Biochemist: A lone tryptophan stands out in the binding site of this target, a DNA-binding MarR family transcriptional regulator from Micrococcales.

The target is: MLPNVDLETPTLKPCSIMDNPFTSDLTWLMHRAVQVLTNDFDAVCAEVGLKDMRDTLVLAVCGDGIDRTQIEIAETLGLDKTTLMSILDRLEKQEFLVRNTDPRNRRVRIPCTTPAGQSVLDEALSRRDERVSNTLSDFNEDEIGALRTQLWRIATAR

The starting minibinder is: DAHEMYRRAMRLLQEQGASFLDVFAVIMGYRAYLRAERAVERGEPGAEENRRKMRAFLAALRELLEYLEENQ

Backbone model:
């Protein structure tokens, strides 16, 4: 996990930031922006009793209407088996998911998000949306629209 | 139809070793789609706004699928 970068916002008019090649580099700026938004989400997760953003993804994947084995969940989320098992064990102890038996192979478990798991996931996502809106509150609608468009163009280049 | 598109996008992301953030974005978008779909089915206020959200998601998902299929 990257160190927590200073959450204090610089002044909104720092020409000195744009004069420094290090802090005006778009790759660095995008990475820093992701860190800020990701840190907000982890804080939201903690508020609702989840460990971090990965808990929300496991709950979402296990509740999206697609039955997956634990191996398939690990592959879908890019998590190693040990990390996924730790998350599943914690979420099951919290009663946010259960592991059902695959009727085709009784040695295989299908983790499924419970109604309580869906509820805590929805609360986390609602609070996350509010935090993102607050972080971006200095931008108007046109600025947000332009930012989304420019980022989408970059993300779909090549 | 939305569920089938979502399933295909998730499969392609997995096959291509997509990042944690790519998976996050598709999952969150699909959940927002399902929330809008349920609101319309229940007759909740704002049906036109919710149908617009559903159309926007499907369009974005189609564009993502085209991108993923081109990069196989």
């Amino acid at each position: 996990m990257l160190p927590n970068v200073d959450l204090e916002t610089p002044t909104l008019k720092p020409c000195s930031i744009m004069d420094n090649p290090f802090t005006s580099d778009l790759t660095w700026l995008m990475h820093r922006a992701v860190q800020v938004l990701t840190n907000d989400f982890d804080a939201v997760c903690a508020e609702v009793g989840l460990k971090d953003m990965r808990d929300t993804l496991v709950l979402a994947v296990c509740g999206d209407g697609i039955d997956r084995t634990q191996i398939e969940i690990a592959e879908t989320l890019g998590l190693d088996k040990t990390t996924l098992m730790s998350i599943l064990d914690r979420l099951e102890k919290q009663e946010f998911l259960v592991r059902n038996t695959d009727p085709r192979n009784r040695r295989v478990r299908i983790p499924c998000t419970t109604p309580a798991g869906q509820s805590v996931l929805d609360e986390a996502l609602s609070r996350r949306d509010e935090r993102v809106s607050n972080t971006l509150s200095d931008f108007n609608e046109d600025e947000i629209g332009a930012l989304r468009t420019q980022l989408w163009r970059i993300a779909t280049a090549r | 139809d939305a569920h089938e598109m979502y399933r295909r996008a998730m499969r392609l992301l997995q096959e291509q070793g997509a990042s944690f953030l790519d998976v996050f974005a598709v999952i969150m978008g699909y959940r927002a789609y399902l929330r809008a779909e349920r609101a319309v089915e229940r007759g909740e206020p704002g049906a036109e706004e919710n149908r617009r959200k559903m159309r926007a998601f499907l369009a974005a998902l189609r564009e993502l699928l085209e991108y993923l299929e081109e990069n196989q």

How do they meet?

Structural biologist: All structures and binding changes here are computed, not measured. The binder's second helix lies against a hydrophobic patch around target Met53 and Leu57. Its first helix meets the target's Asp64 to Ile66 loop, and its third sits near that tryptophan, Trp152.

Biochemist: Each trial edits the binder, starting from the running best. What does Tyr6Asp + Glu63Asp do?

Structural biologist: It is predicted to weaken binding greatly. Tyr6 normally hydrogen-bonds to target Asp64 and rests against Ile66, while Glu63 grazes Trp152. The variant cannot be placed reliably, so repulsion between Asp6 and target Asp64 is only an inference.

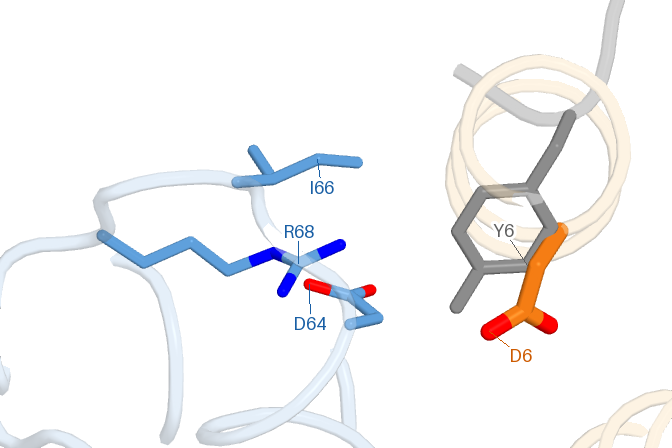
Tyr6Asp, with the old side chain gray, the new one orange, and target Asp64, Ile66 and Arg68 blue. The close-ups each come from a single predicted structure, whose polar contacts are dashed; the description keeps to bonds found in a majority of the models.

Biochemist: And Met28Ala, in the second helix?

Structural biologist: Predicted binding hardly changes. Alanine gives up target Leu125, and binder Ile27 loses target Val61, suggesting that methionine contributes little here.

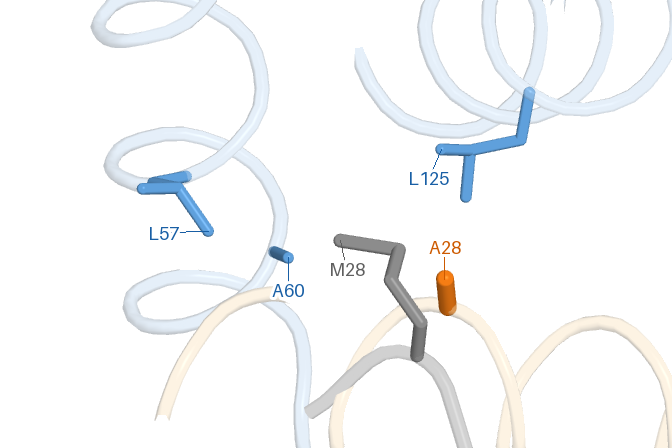
Met28Ala beside target Leu57, Ala60 and Leu125.

Biochemist: What about Met10Ile + Gln14Asn, in the first helix?

Structural biologist: Together they are predicted to weaken binding. Position 10 stays marginal, but Asn14 lacks glutamine's hydrogen bond to target Glu75 and only brushes Thr76. Binder Ile27 also loses target Val61, so looser packing may be responsible.

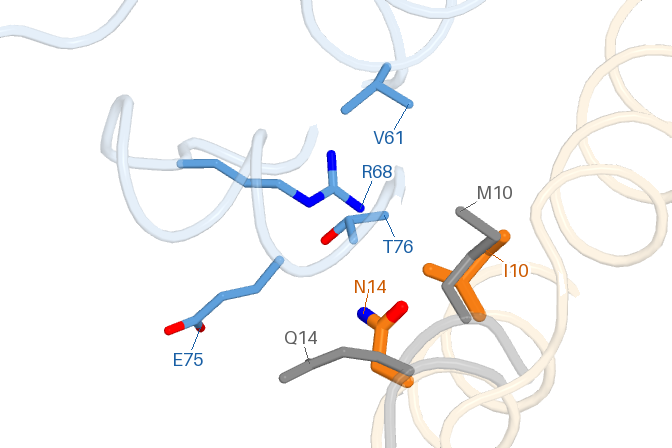
Met10Ile + Gln14Asn near target Val61, Arg68, Glu75 and Thr76.

Biochemist: How does Gln14Asp + Arg31Asp fare?

Structural biologist: Binding is predicted to weaken, with no dependable model of the complex. Arg31 ordinarily hydrogen-bonds to target Gln118 and forms a salt bridge with Asp122. Both new carboxylates would face acidic target residues, a plausible penalty.

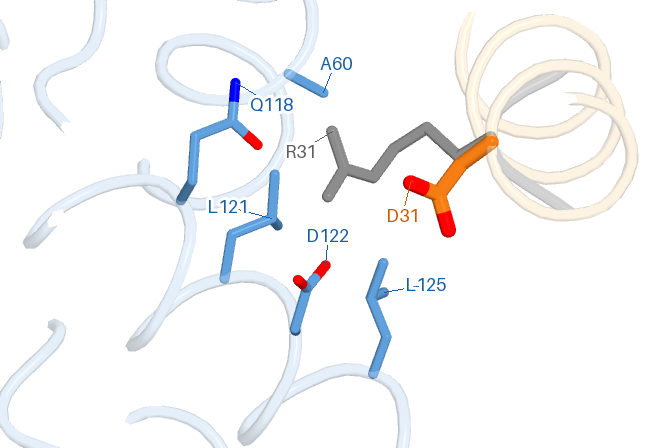
Arg31Asp overlaid on the earlier pose, near target Gln118, Leu121 and Asp122.

Biochemist: And Tyr67Phe, in the third helix?

Structural biologist: It leaves predicted binding about level. Without its hydroxyl, the ring contacts target Arg158 instead of Thr156. Binder Glu70 gains a salt bridge to that arginine, without evident benefit.

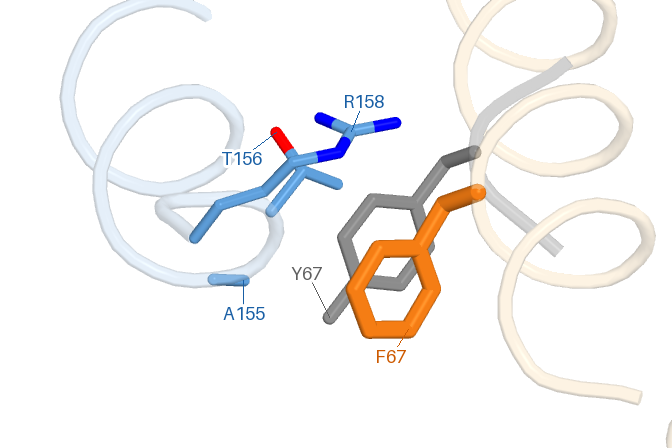
Tyr67Phe beside target Ala155, Thr156 and Arg158.

Biochemist: What of Phe24Leu + Tyr67Phe?

Structural biologist: Little change in binding is predicted, so the start remains the running best. Leu24 keeps target Phe41 and Leu57 but loses Met53 and Arg128, while Phe67 again meets Arg158. A smaller hydrophobic residue seems adequate at 24.

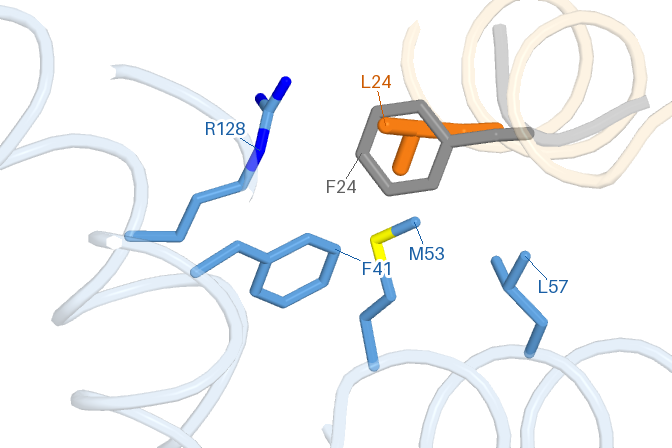
Phe24Leu among target Phe41, Met53, Leu57 and Arg128.

Biochemist: And Met10Leu + Phe20Tyr?

Structural biologist: This pair is predicted to strengthen binding greatly and becomes the running best. Tyr20 retains target Met53, Arg54 and Leu57, adds Leu79, and forms a backbone-to-backbone hydrogen bond with Leu77. Leu10 stays peripheral, and binder Gln14 loses its hydrogen bond. Better seating around the tyrosine may explain the gain, though neither edit is isolated.

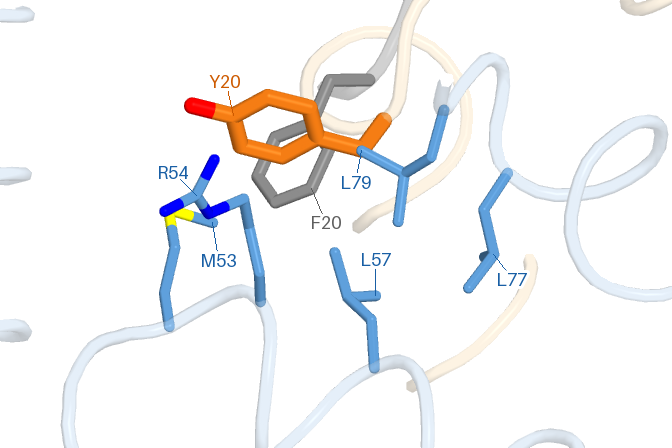
Phe20Tyr among target Met53, Arg54, Leu57, Leu77 and Leu79.

Biochemist: What does Arg35Gly + Leu64Val do?

Structural biologist: Binding is predicted to weaken sharply. Position 35 loses its salt bridge to target Asp122, position 64 its glancing contact with Trp152, and binder Tyr20 its backbone bond. Glycine and valine also favor helices less, which may unsettle the binder.

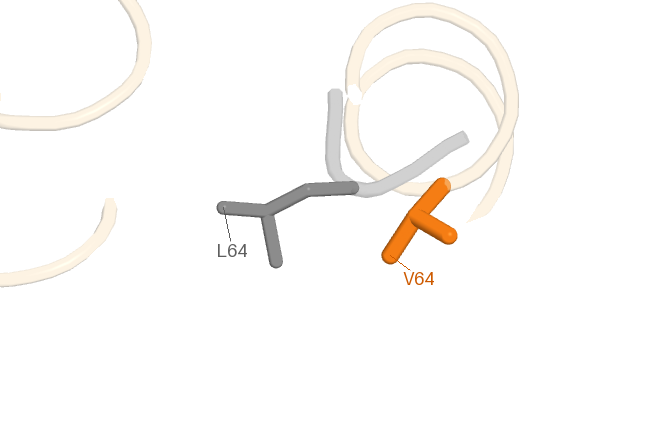
Leu64Val, with the old binder overlaid on the new pose and no target residue close enough to draw.

Biochemist: How about Met28Phe?

Structural biologist: It is predicted to strengthen binding and is carried forward. The ring keeps methionine's current contacts with target Thr56, Leu57, Ala60 and Leu125, and reaches Phe41, which binder Phe24 relinquishes. A rigid aromatic probably fills this hydrophobic space better.

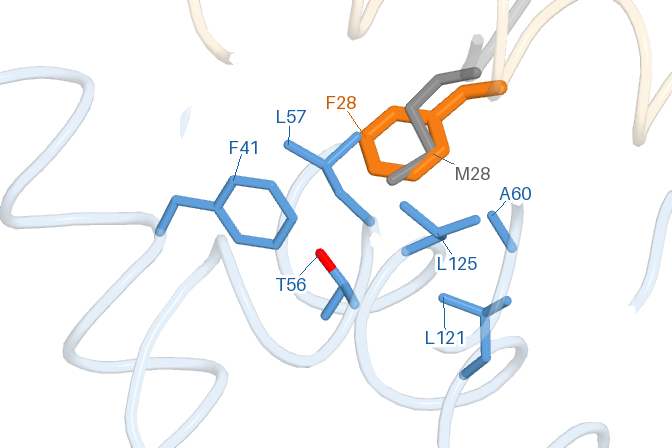
Met28Phe among target Phe41, Thr56, Leu57, Ala60 and Leu125.

Biochemist: And Arg7Tyr + Phe28Tyr?

Structural biologist: Predicted binding holds steady, so neither is kept. Tyr7 rests on target Ile66, as arginine does. Tyr28 hydrogen-bonds to target Thr56 but loses Ala60; the new bond may merely repay the cost of burying a hydroxyl.

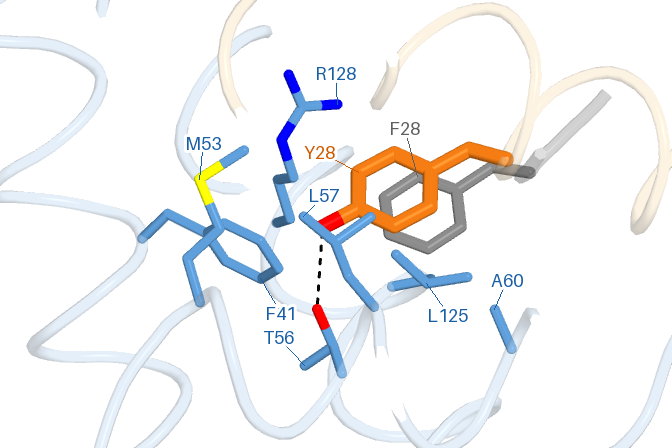
Phe28Tyr among target Phe41, Thr56, Leu57, Leu125 and Arg128.

Biochemist: What happens with Tyr6His?

Structural biologist: That edit alone is predicted to weaken binding greatly. Histidine makes no lasting contact with target Asp64 or Ile66, and binder Tyr20 loses its backbone bond. Tyrosine's longer reach apparently anchors the binder at this loop.

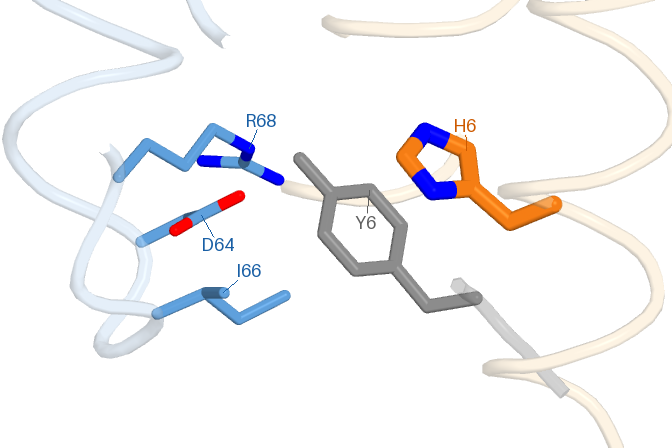
Tyr6His beside target Asp64, Ile66 and Arg68.

Biochemist: And Val23Ala + Phe28Trp?

Structural biologist: They are predicted to weaken binding substantially. Ala23 still meets target Leu77, and Trp28 keeps most partners except Ala60, but binder Tyr20 and Leu21 lose target Leu79 and Met53, respectively. The indole may be too bulky, although trimming valine could also matter.

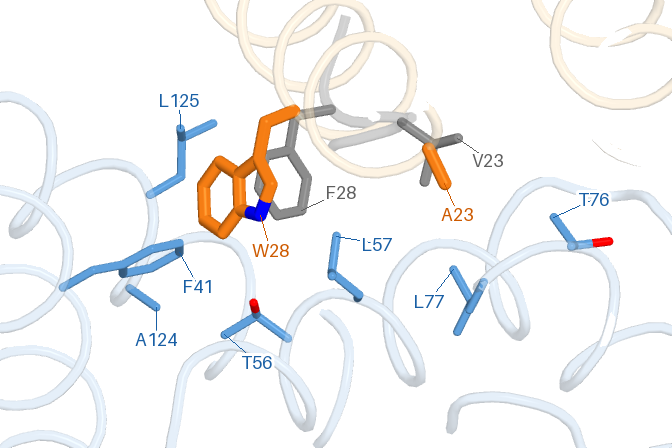
Val23Ala + Phe28Trp near target Phe41, Leu57, Leu77 and Leu125.

Biochemist: What about Ile27Phe + Arg31Tyr?

Structural biologist: Binding is predicted to weaken severely, and the variant's placement is uncertain. Ile27 normally fits against target Leu57 and Val61, where a ring might crowd, and tyrosine cannot reproduce Arg31's salt bridge to target Asp122.

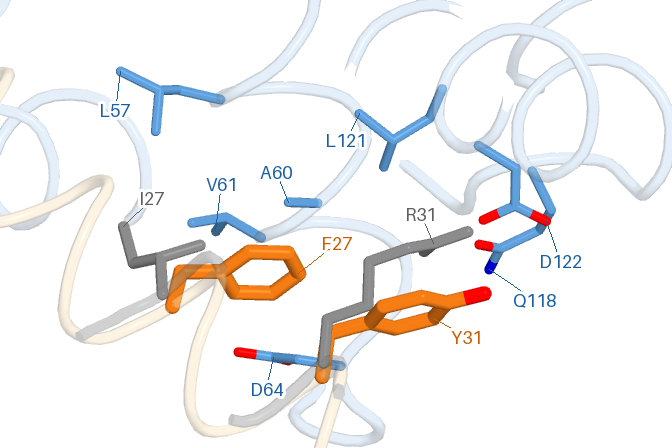
Ile27Phe + Arg31Tyr overlaid on the earlier pose, near target Leu57, Val61, Gln118 and Asp122.

Biochemist: How does Ala47Glu + Glu70Arg fare?

Structural biologist: These third-helix edits are predicted to strengthen binding and join the running best. Position 47 stays clear of the target, and Arg70 newly skims target Thr156 and Arg158. Binder Glu63 gains packing and a hydrogen bond with target Trp152, but the edited residues' own contacts explain little.

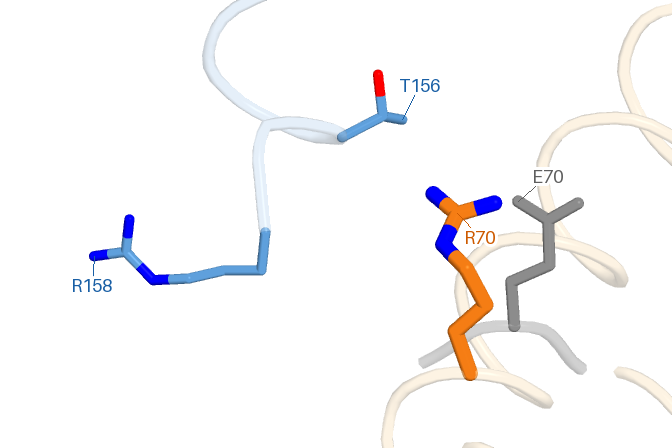
Glu70Arg beside target Thr156 and Arg158.

Biochemist: And Tyr30Asn + Arg35Met?

Structural biologist: Predicted binding is essentially unchanged, and the running best stands. Position 30 grazes target Asp64 either way. Met35 lies against target Asp122 without arginine's salt bridge, suggesting that this charge is dispensable.

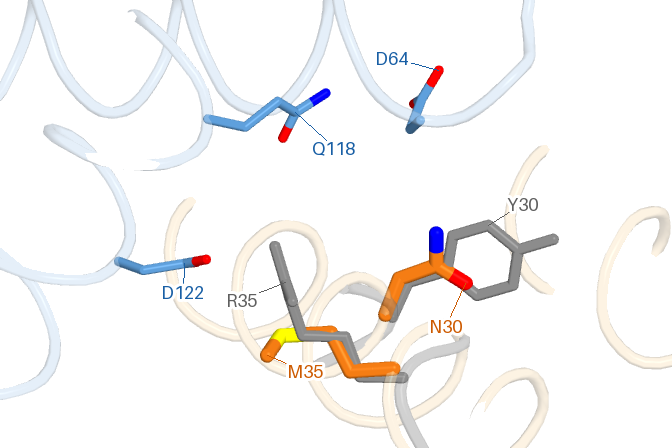
Tyr30Asn + Arg35Met near target Asp64, Gln118 and Asp122.

Biochemist: What does Val23Ile + Arg31His do?

Structural biologist: It is predicted to weaken binding. Ile23 adds contact with target Thr76. His31 hydrogen-bonds to target Asp122 but loses the salt bridge and the bonds to Gln118, so arginine's length and charge are probably missed.

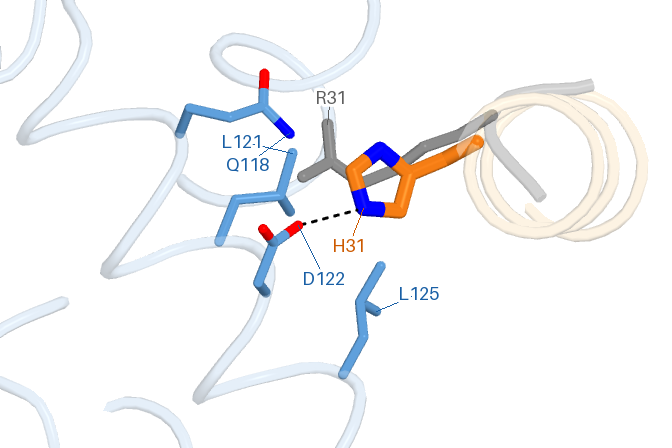
Arg31His among target Gln118, Leu121, Asp122 and Leu125.

Biochemist: And His3Arg + Leu13Met?

Structural biologist: Binding is predicted to strengthen, and both are kept. Arg3 retains target Ile66 and adds a hydrogen bond to the backbone of Gly65, while position 13 has no persistent contact. That points to arginine's reach without proving it.

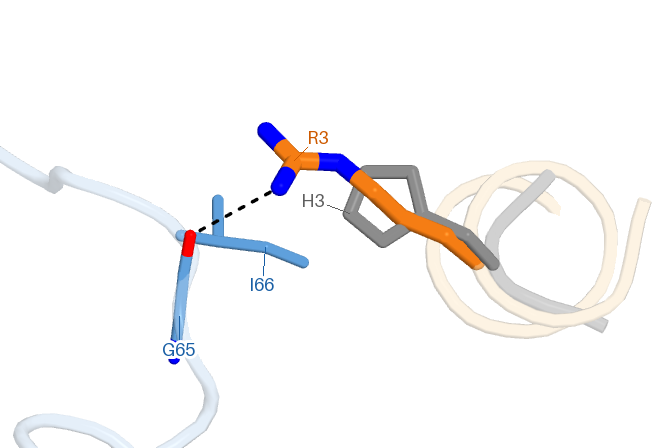
His3Arg beside target Gly65 and Ile66.

Biochemist: What about Arg7His + Tyr20Asn?

Structural biologist: The pair is predicted to weaken binding. His7 still meets target Ile66, but Asn20 keeps only target Leu57 and loses the backbone bond. A small polar side chain likely covers this largely hydrophobic patch poorly.

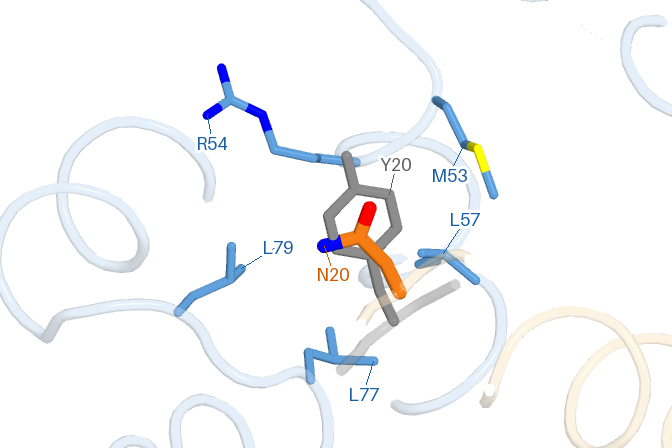
Tyr20Asn among target Met53, Arg54, Leu57, Leu77 and Leu79.

Biochemist: Which design is best overall?

Structural biologist: The one carrying His3Arg + Met10Leu + Leu13Met + Phe20Tyr + Met28Phe + Ala47Glu + Glu70Arg. Its interface is confidently modelled, and its predicted binding is far stronger than the start's.

Its sequence is: DAREMYRRALRLMQEQGASYLDVFAVIFGYRAYLRAERAVERGEPGEEENRRKMRAFLAALRELLEYLERNQ

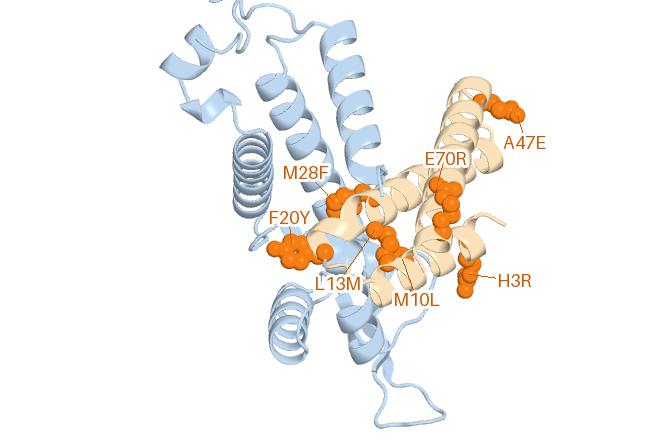
The final complex, with the target pale blue, the binder pale orange and the changed side chains as orange spheres.

Biochemist: So what does this target want from a binder?

Structural biologist: The predictions favor a hydrophobic second helix flanked by polar anchors. Tyr20 covers target Met53, Leu57 and Leu79, while Phe28 lies between target Phe41 and Leu125. Tyrosine appears tolerable at 28, and leucine at 24. The anchors are Tyr6 at target Asp64 and Arg31 at target Gln118 and Asp122, perhaps helped by binder Arg3 at the loop and Glu63 at the tryptophan.

The predictions argue most directly against shortening Tyr6. Judging from paired edits, they also disfavor acids facing target acids, replacing Arg31, a small polar residue at 20, a ring at 27, tryptophan at 28 and glycine at 35.